The target is a SnoaL-like domain-containing protein from Bacillota: MLTKLPQPVDAFFHAANGPDPDAFIANFTNNAILIDGAHEYSGINAIKEWSETDVFAAKVKYEVTNTVQRNQEIVVTARVDGNFDKTGLPDPLMLDHHFIIKEGKISRLTVQISKTSN

The starting binder is a nanobody (VHH): QVQLQESGGGLVMTGGSLRLSCAVSGRIDDNWIMAWFRQAPGKEREFVSGMLLINDATYSADSVKDRFTISRDKTKNTVYLQMNSLKPEDTAVYYCAASRVGVFKNRRAPEHYDYWGQGTQVTVSS

In silico complex, binder last:
């Protein structure tokens, strides 16, 4: 468990919660990849569009509950709420965020429902 | 690569019951969602019922939630839709769909599902 998040990861959650869309996208490399289920978003333009609909328009808020480093990933578990469709989702909703960092920025982010309750 | 095959459709009287089956071939795991959709003539494909495989939690459209139940049999790799108290407005082609879970995506929207069966016709007569 990390006692402190690396800067781009901490800035990611801070910008998402703000909300601050410009600060949010600034944490990614130009050719970063975001994966949410079957959906892959390649490049900062695609990730920006994803964030506009799935994060900011839905007013998503994150509460980080756990952070671990695993191999070359930083895995952040956060409690997530917002104006998205919650039908069938666990309550509380806990998401695992798998970050890969290159040169101080997020190069890959995979989002999954956490398999363990916190 | 995932393939889905529906069966169990047919003609039934108002008030009757049917059970649809969706045989799944290929690799799916806990990160997947399975759903049933239906499409009546001249209408858009609409959500019926879905199941998150991570916890077997189910959810259904309000119009059917008291009458239709989605379930699965892991040993047969099969998903079911139990349809009770059928009405003429339930007449449609029913489709099984699957995808990896997109957490922020509308799981009731067909555009967020990658894999589809061929469909099975359900006709409810008065």

Numbering is sequential along each chain and follows no antibody scheme. On the target, the site comprises a mostly hydrophobic pocket (W50, D54, V60, V80, F84, L95), the D36–Y41 turn, the D85–P90 loop and the Q112–K115 stretch. The binder's CDR3 places F104 in the pocket, while CDR2 lies against the target's T87–L89, I113 and K115. However plausible they look, the structures and binding effects here are computed, not measured.

## Trial 1: N31Q

N31Q in CDR1 is predicted to boost binding. N31 only grazes the target's Q112 and K115, whereas Q31 rests against Q112 and hydrogen-bonds to the I113 backbone, probably thanks to its extra methylene. The binder's D30 also gains a salt bridge to K115. This variant becomes the working design, on which further mutations are made.

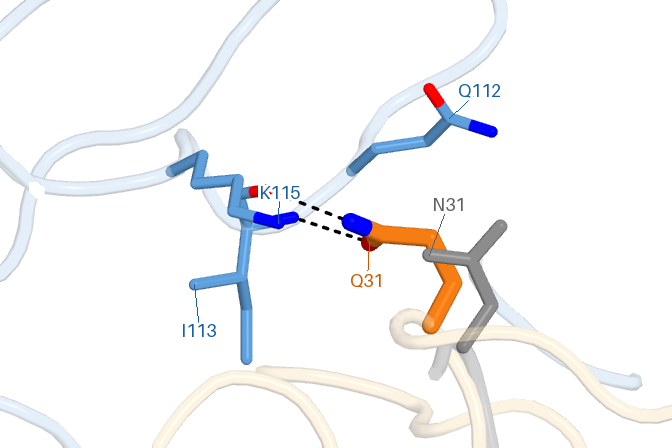
N31Q beside target Q112, I113 and K115, with the old side chain gray, the new one orange and target residues blue. Here and below, any dashes link polar atoms that lie close in one sampled model; the discussion ignores those that don't recur across predictions.

## Trial 2: R100K and H112D

Together, R100K and H112D in CDR3 are predicted to be harmless. Lysine keeps arginine's contact with target G37, and aspartate takes over histidine's hydrogen bond to target H39, so both seem adequate substitutes. The working design is unchanged.

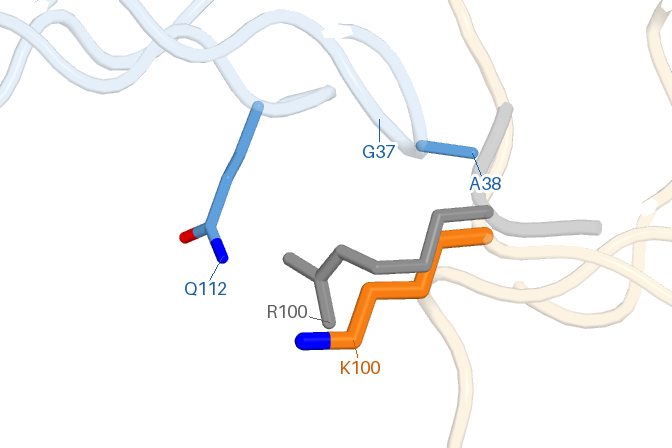
R100K near target G37, A38 and Q112.

## Trial 3: K105H and R107M

With K105H and R107M in CDR3, the modelled interface deteriorates. Histidine loses lysine's salt bridge to target D54, hydrogen bond to Y41 and contact with H39. Methionine touches target G88 but gives up arginine's salt bridge to D85 and hydrogen bonds to the D85 and T87 backbones. Removing positive charges beside acidic residues is the likely cost, though neither mutation is tested alone. Both are dropped.

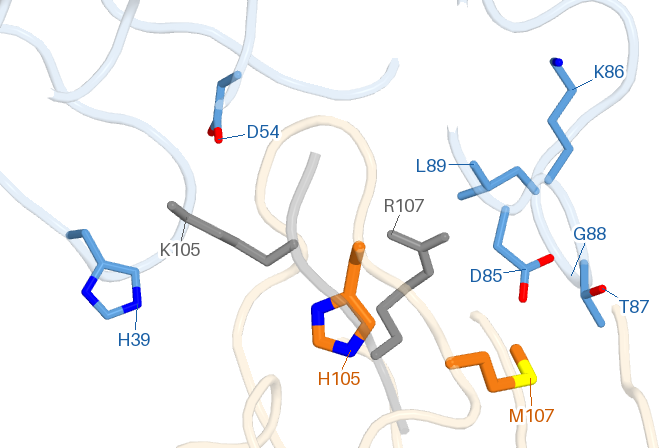
K105H and R107M with target H39, D54 and D85–L89.

## Trial 4: Q31L

Q31L in CDR1 brings a predicted loss. Leucine contacts the target's Q112 and K115, but its side chain cannot hydrogen-bond to the I113 backbone. Taken with the shorter asparagine, this suggests that the position needs both reach and a polar tip. Q31 stays.

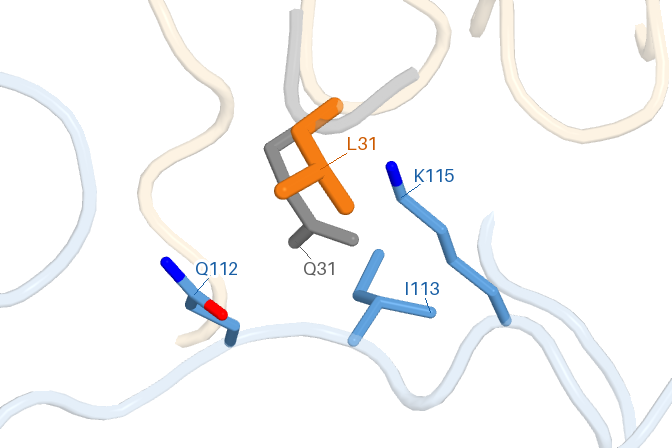
Q31L beside target Q112, I113 and K115.

## Trial 5: G102S

G102S in CDR3 is predicted to stabilize the complex. Glycine hardly reaches the target's D36 and G37, while serine sits against D36 and hydrogen-bonds to the D36 and A38 backbones. A small hydroxyl side chain appears well matched to the backbone groups of this turn. G102S joins the working design.

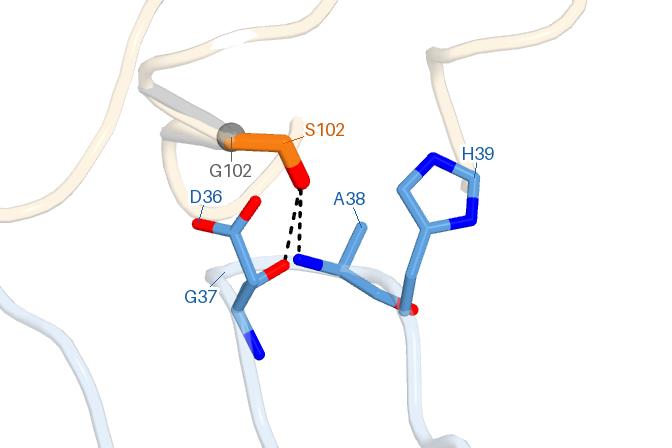
G102S at the target's D36–H39 turn.

## Trial 6: I54W and R100F

Combining I54W in CDR2 with R100F in CDR3 gives a large predicted loss. Tryptophan trades isoleucine's contacts with target I113 and K115 for P90 and T116, and the binder's L52 also leaves I113. Phenylalanine stays beside target G37 and A38 but loses the backbone-to-backbone hydrogen bond with A38. Either bulky ring could be disturbing the fit, and neither is kept.

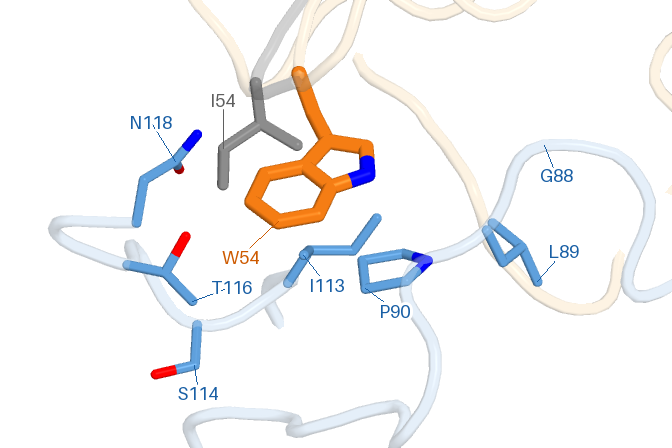
I54W among target G88–P90, I113 and T116.

## Trial 7: N55M and V103Y

N55M in CDR2 and V103Y in CDR3 are jointly predicted to diminish binding sharply. Methionine turns a glancing contact with target P90 into a fuller one. Tyrosine retains valine's target partners L95 and I113, adds V111 and Q112, and hydrogen-bonds to the I113 backbone, but its own backbone no longer bonds to D36. Nearby, the binder's L52 and V101 lose I113, and S102 loses its packing against D36. The ring may be crowding its neighbours, although N55M could contribute. The pair is discarded.

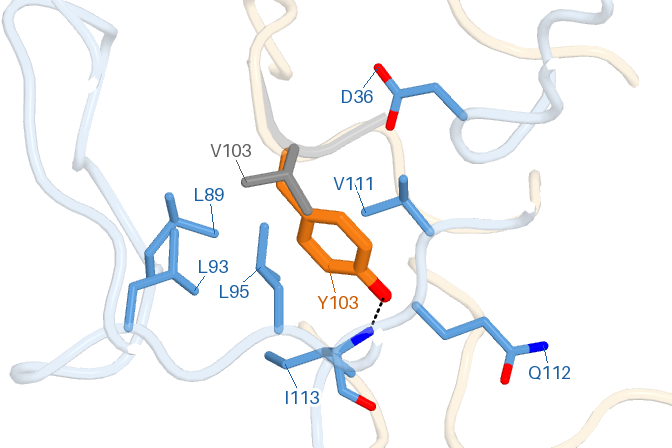
V103Y among target D36, L95 and V111–I113.

## Trial 8: R100Q

R100Q in CDR3 is predicted to be neutral. Glutamine preserves both the contact with target G37 and the main-chain hydrogen bond with A38, neither of which requires a charge. The working design retains R100.

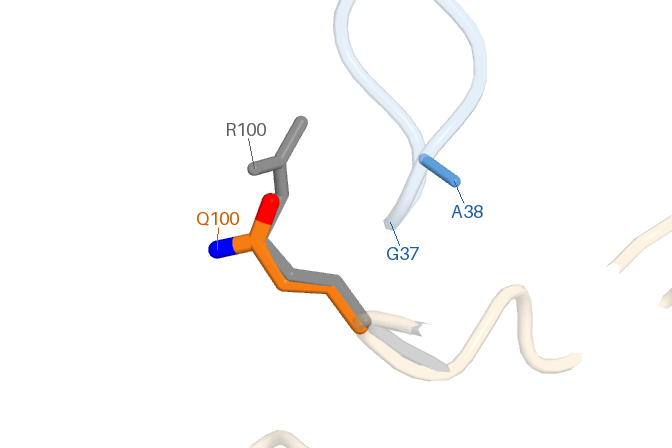
R100Q beside target G37 and A38.

## Trial 9: R100K

R100K alone brings no predicted gain or loss. Lysine still touches target G37 but lacks the backbone bond with A38, so losing that bond is unlikely to explain trial 6 by itself. The mutation is not adopted.

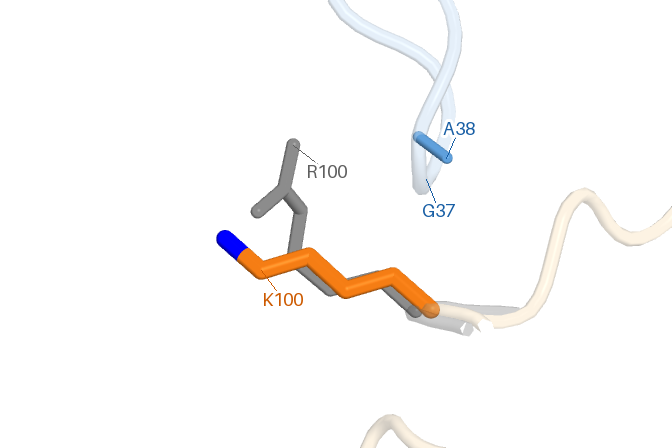
R100K beside target G37 and A38.

## Trial 10: D114V

D114V, late in CDR3, is predicted to be helpful. Both side chains merely brush target A38, so the local contacts do not explain the result. Elsewhere, the binder's V103 gains hydrophobic contacts with target L89 and L93, which may outweigh losing its hydrogen bond to D36 and that of binder S102 to A38. D114V is carried forward.

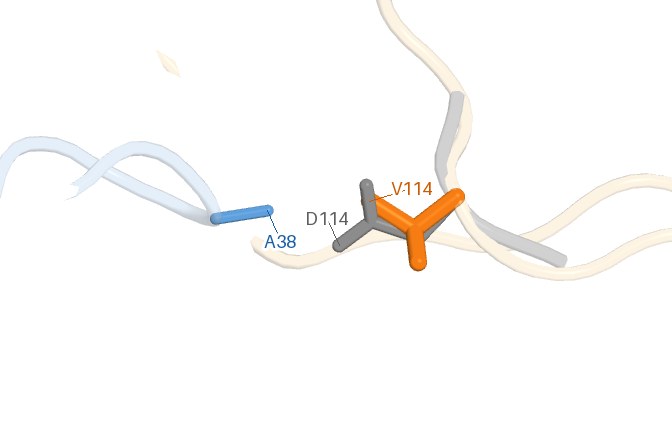
D114V near target A38.

## Trial 11: R100K

On the updated working design, R100K is again predicted to be harmless. Arginine touches target G37 and A38, and lysine only G37, a difference that seems to matter little. R100 remains.

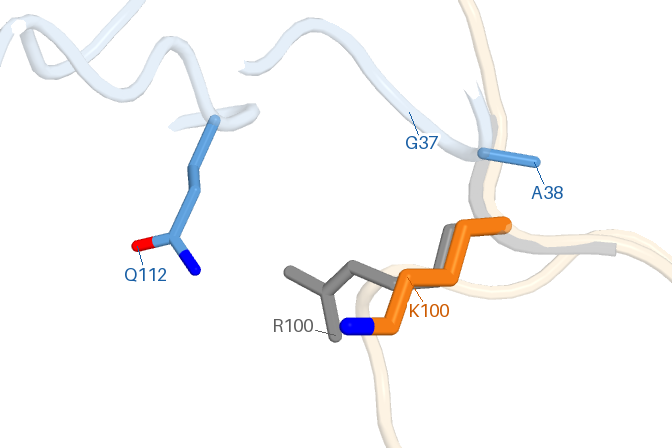
R100K with target G37, A38 and Q112.

## Trial 12: R107P and R108F

R107P and R108F in CDR3 are predicted to destabilize the complex severely. Both arginines form salt bridges with target D85, and R107 also bonds to the D85 and T87 backbones and leans on L89. Afterwards, phenylalanine contacts T87 and proline scarcely reaches it. Losing this polar network is a likely cause, and proline may also distort CDR3. Both arginines are retained.

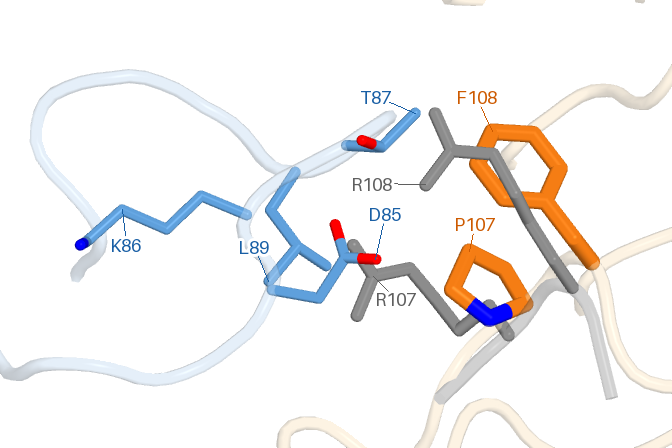
R107P and R108F facing target D85, K86, T87 and L89.

## Trial 13: S99T and H112N

With S99T and H112N in CDR3, the modelled interface improves. Threonine, like serine, only skims target A38, and asparagine lightly touches target H39 where histidine by now has no steady partner. These contacts leave the gain unexplained. The effect may be indirect: in CDR2, N55 gains a hydrogen bond to the target's G88 backbone, I54 meets P90, and L52 exchanges L89 and I113 for G88. Both mutations enter the working design.

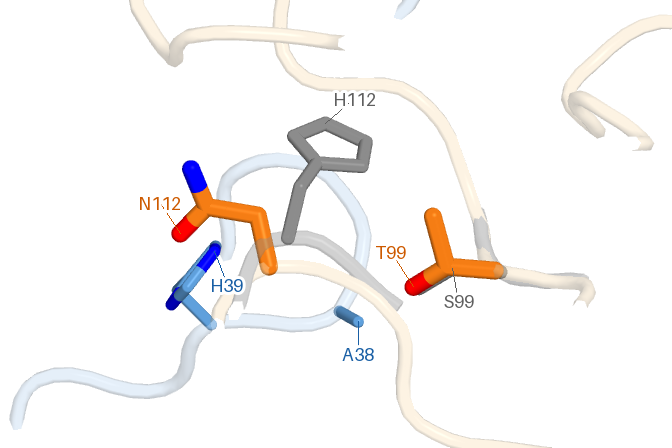
S99T and H112N near target A38 and H39.

## Trial 14: S102Y

S102Y in CDR3 is predicted to be very harmful. Serine at this stage hydrogen-bonds to target D36; tyrosine still touches D36 but bonds to H39 instead. The newly gained CDR2 contacts with target G88 and P90 also disappear, suggesting that the ring shifts how the binder sits. S102 stays.

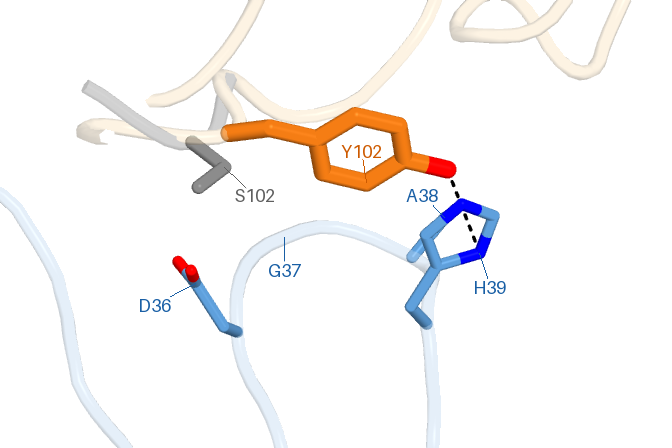
S102Y at the target's D36–H39 turn.

## Trial 15: V101L and S102R

V101L and S102R in CDR3 produce a predicted loss. Leucine keeps valine's contact with target I113. Arginine gives up serine's hydrogen bond to target D36, stretching past H39 to bond with Y41. Meanwhile, the binder's V103 loses target L89 and I113, and F104 loses W50. Excess bulk at position 102 would agree with trial 14, but V101L may share the blame. Neither is kept.

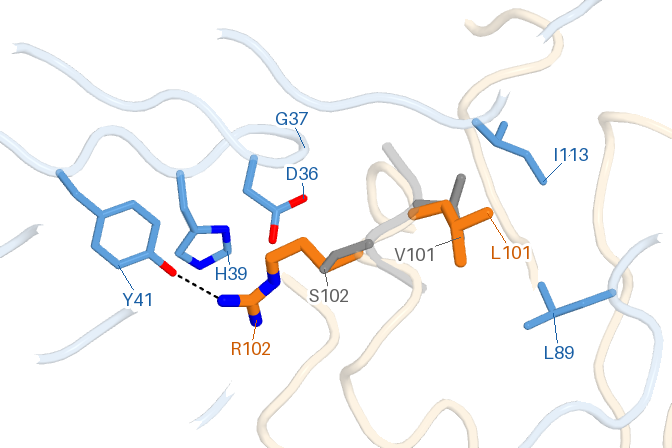
V101L and S102R with target D36, H39, Y41 and I113.

## The final design and what the target favors

The best design is that of trial 13, which carries N31Q, S99T, G102S, H112N and D114V and shows a large predicted gain over the start: QVQLQESGGGLVMTGGSLRLSCAVSGRIDDQWIMAWFRQAPGKEREFVSGMLLINDATYSADSVKDRFTISRDKTKNTVYLQMNSLKPEDTAVYYCAATRVSVFKNRRAPENYVYWGQGTQVTVSS

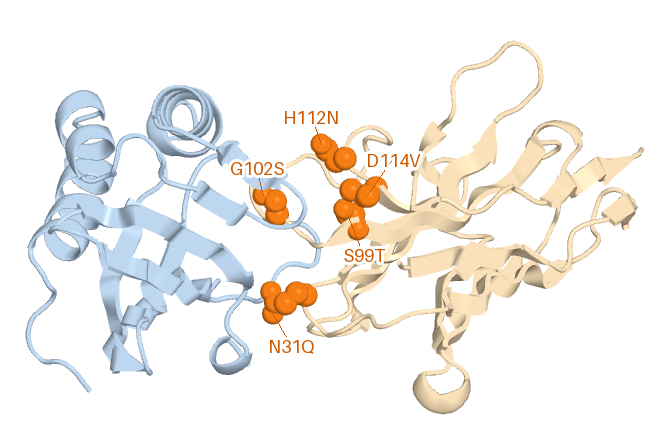
The final complex, with the target pale blue, the binder pale orange and side chains that differ from the start as orange spheres.

The predictions favor a hydrophobic CDR3 centre surrounded by well-placed polar groups. F104 fills the pocket, although it is never varied, and the compact V103 lies against target L89, L93, L95 and I113. Around them, the favored designs have a small hydrogen-bonding serine at 102 for target D36, a glutamine at 31 for the I113 backbone, and long basic side chains at 105 and 107 for D54 and D85. Position 100 accepts arginine, lysine or glutamine. V114 and the T99/N112 pair are favored despite making little direct contact.

The predictions argue against leucine at 31 and bulk at 102. On the evidence of paired mutations only, they also argue against aromatic rings at 54, 100 and 103, and against stripping the positive charges from 105, 107 and 108. A larger side chain that finds new partners can still fare poorly when its neighbours lose theirs.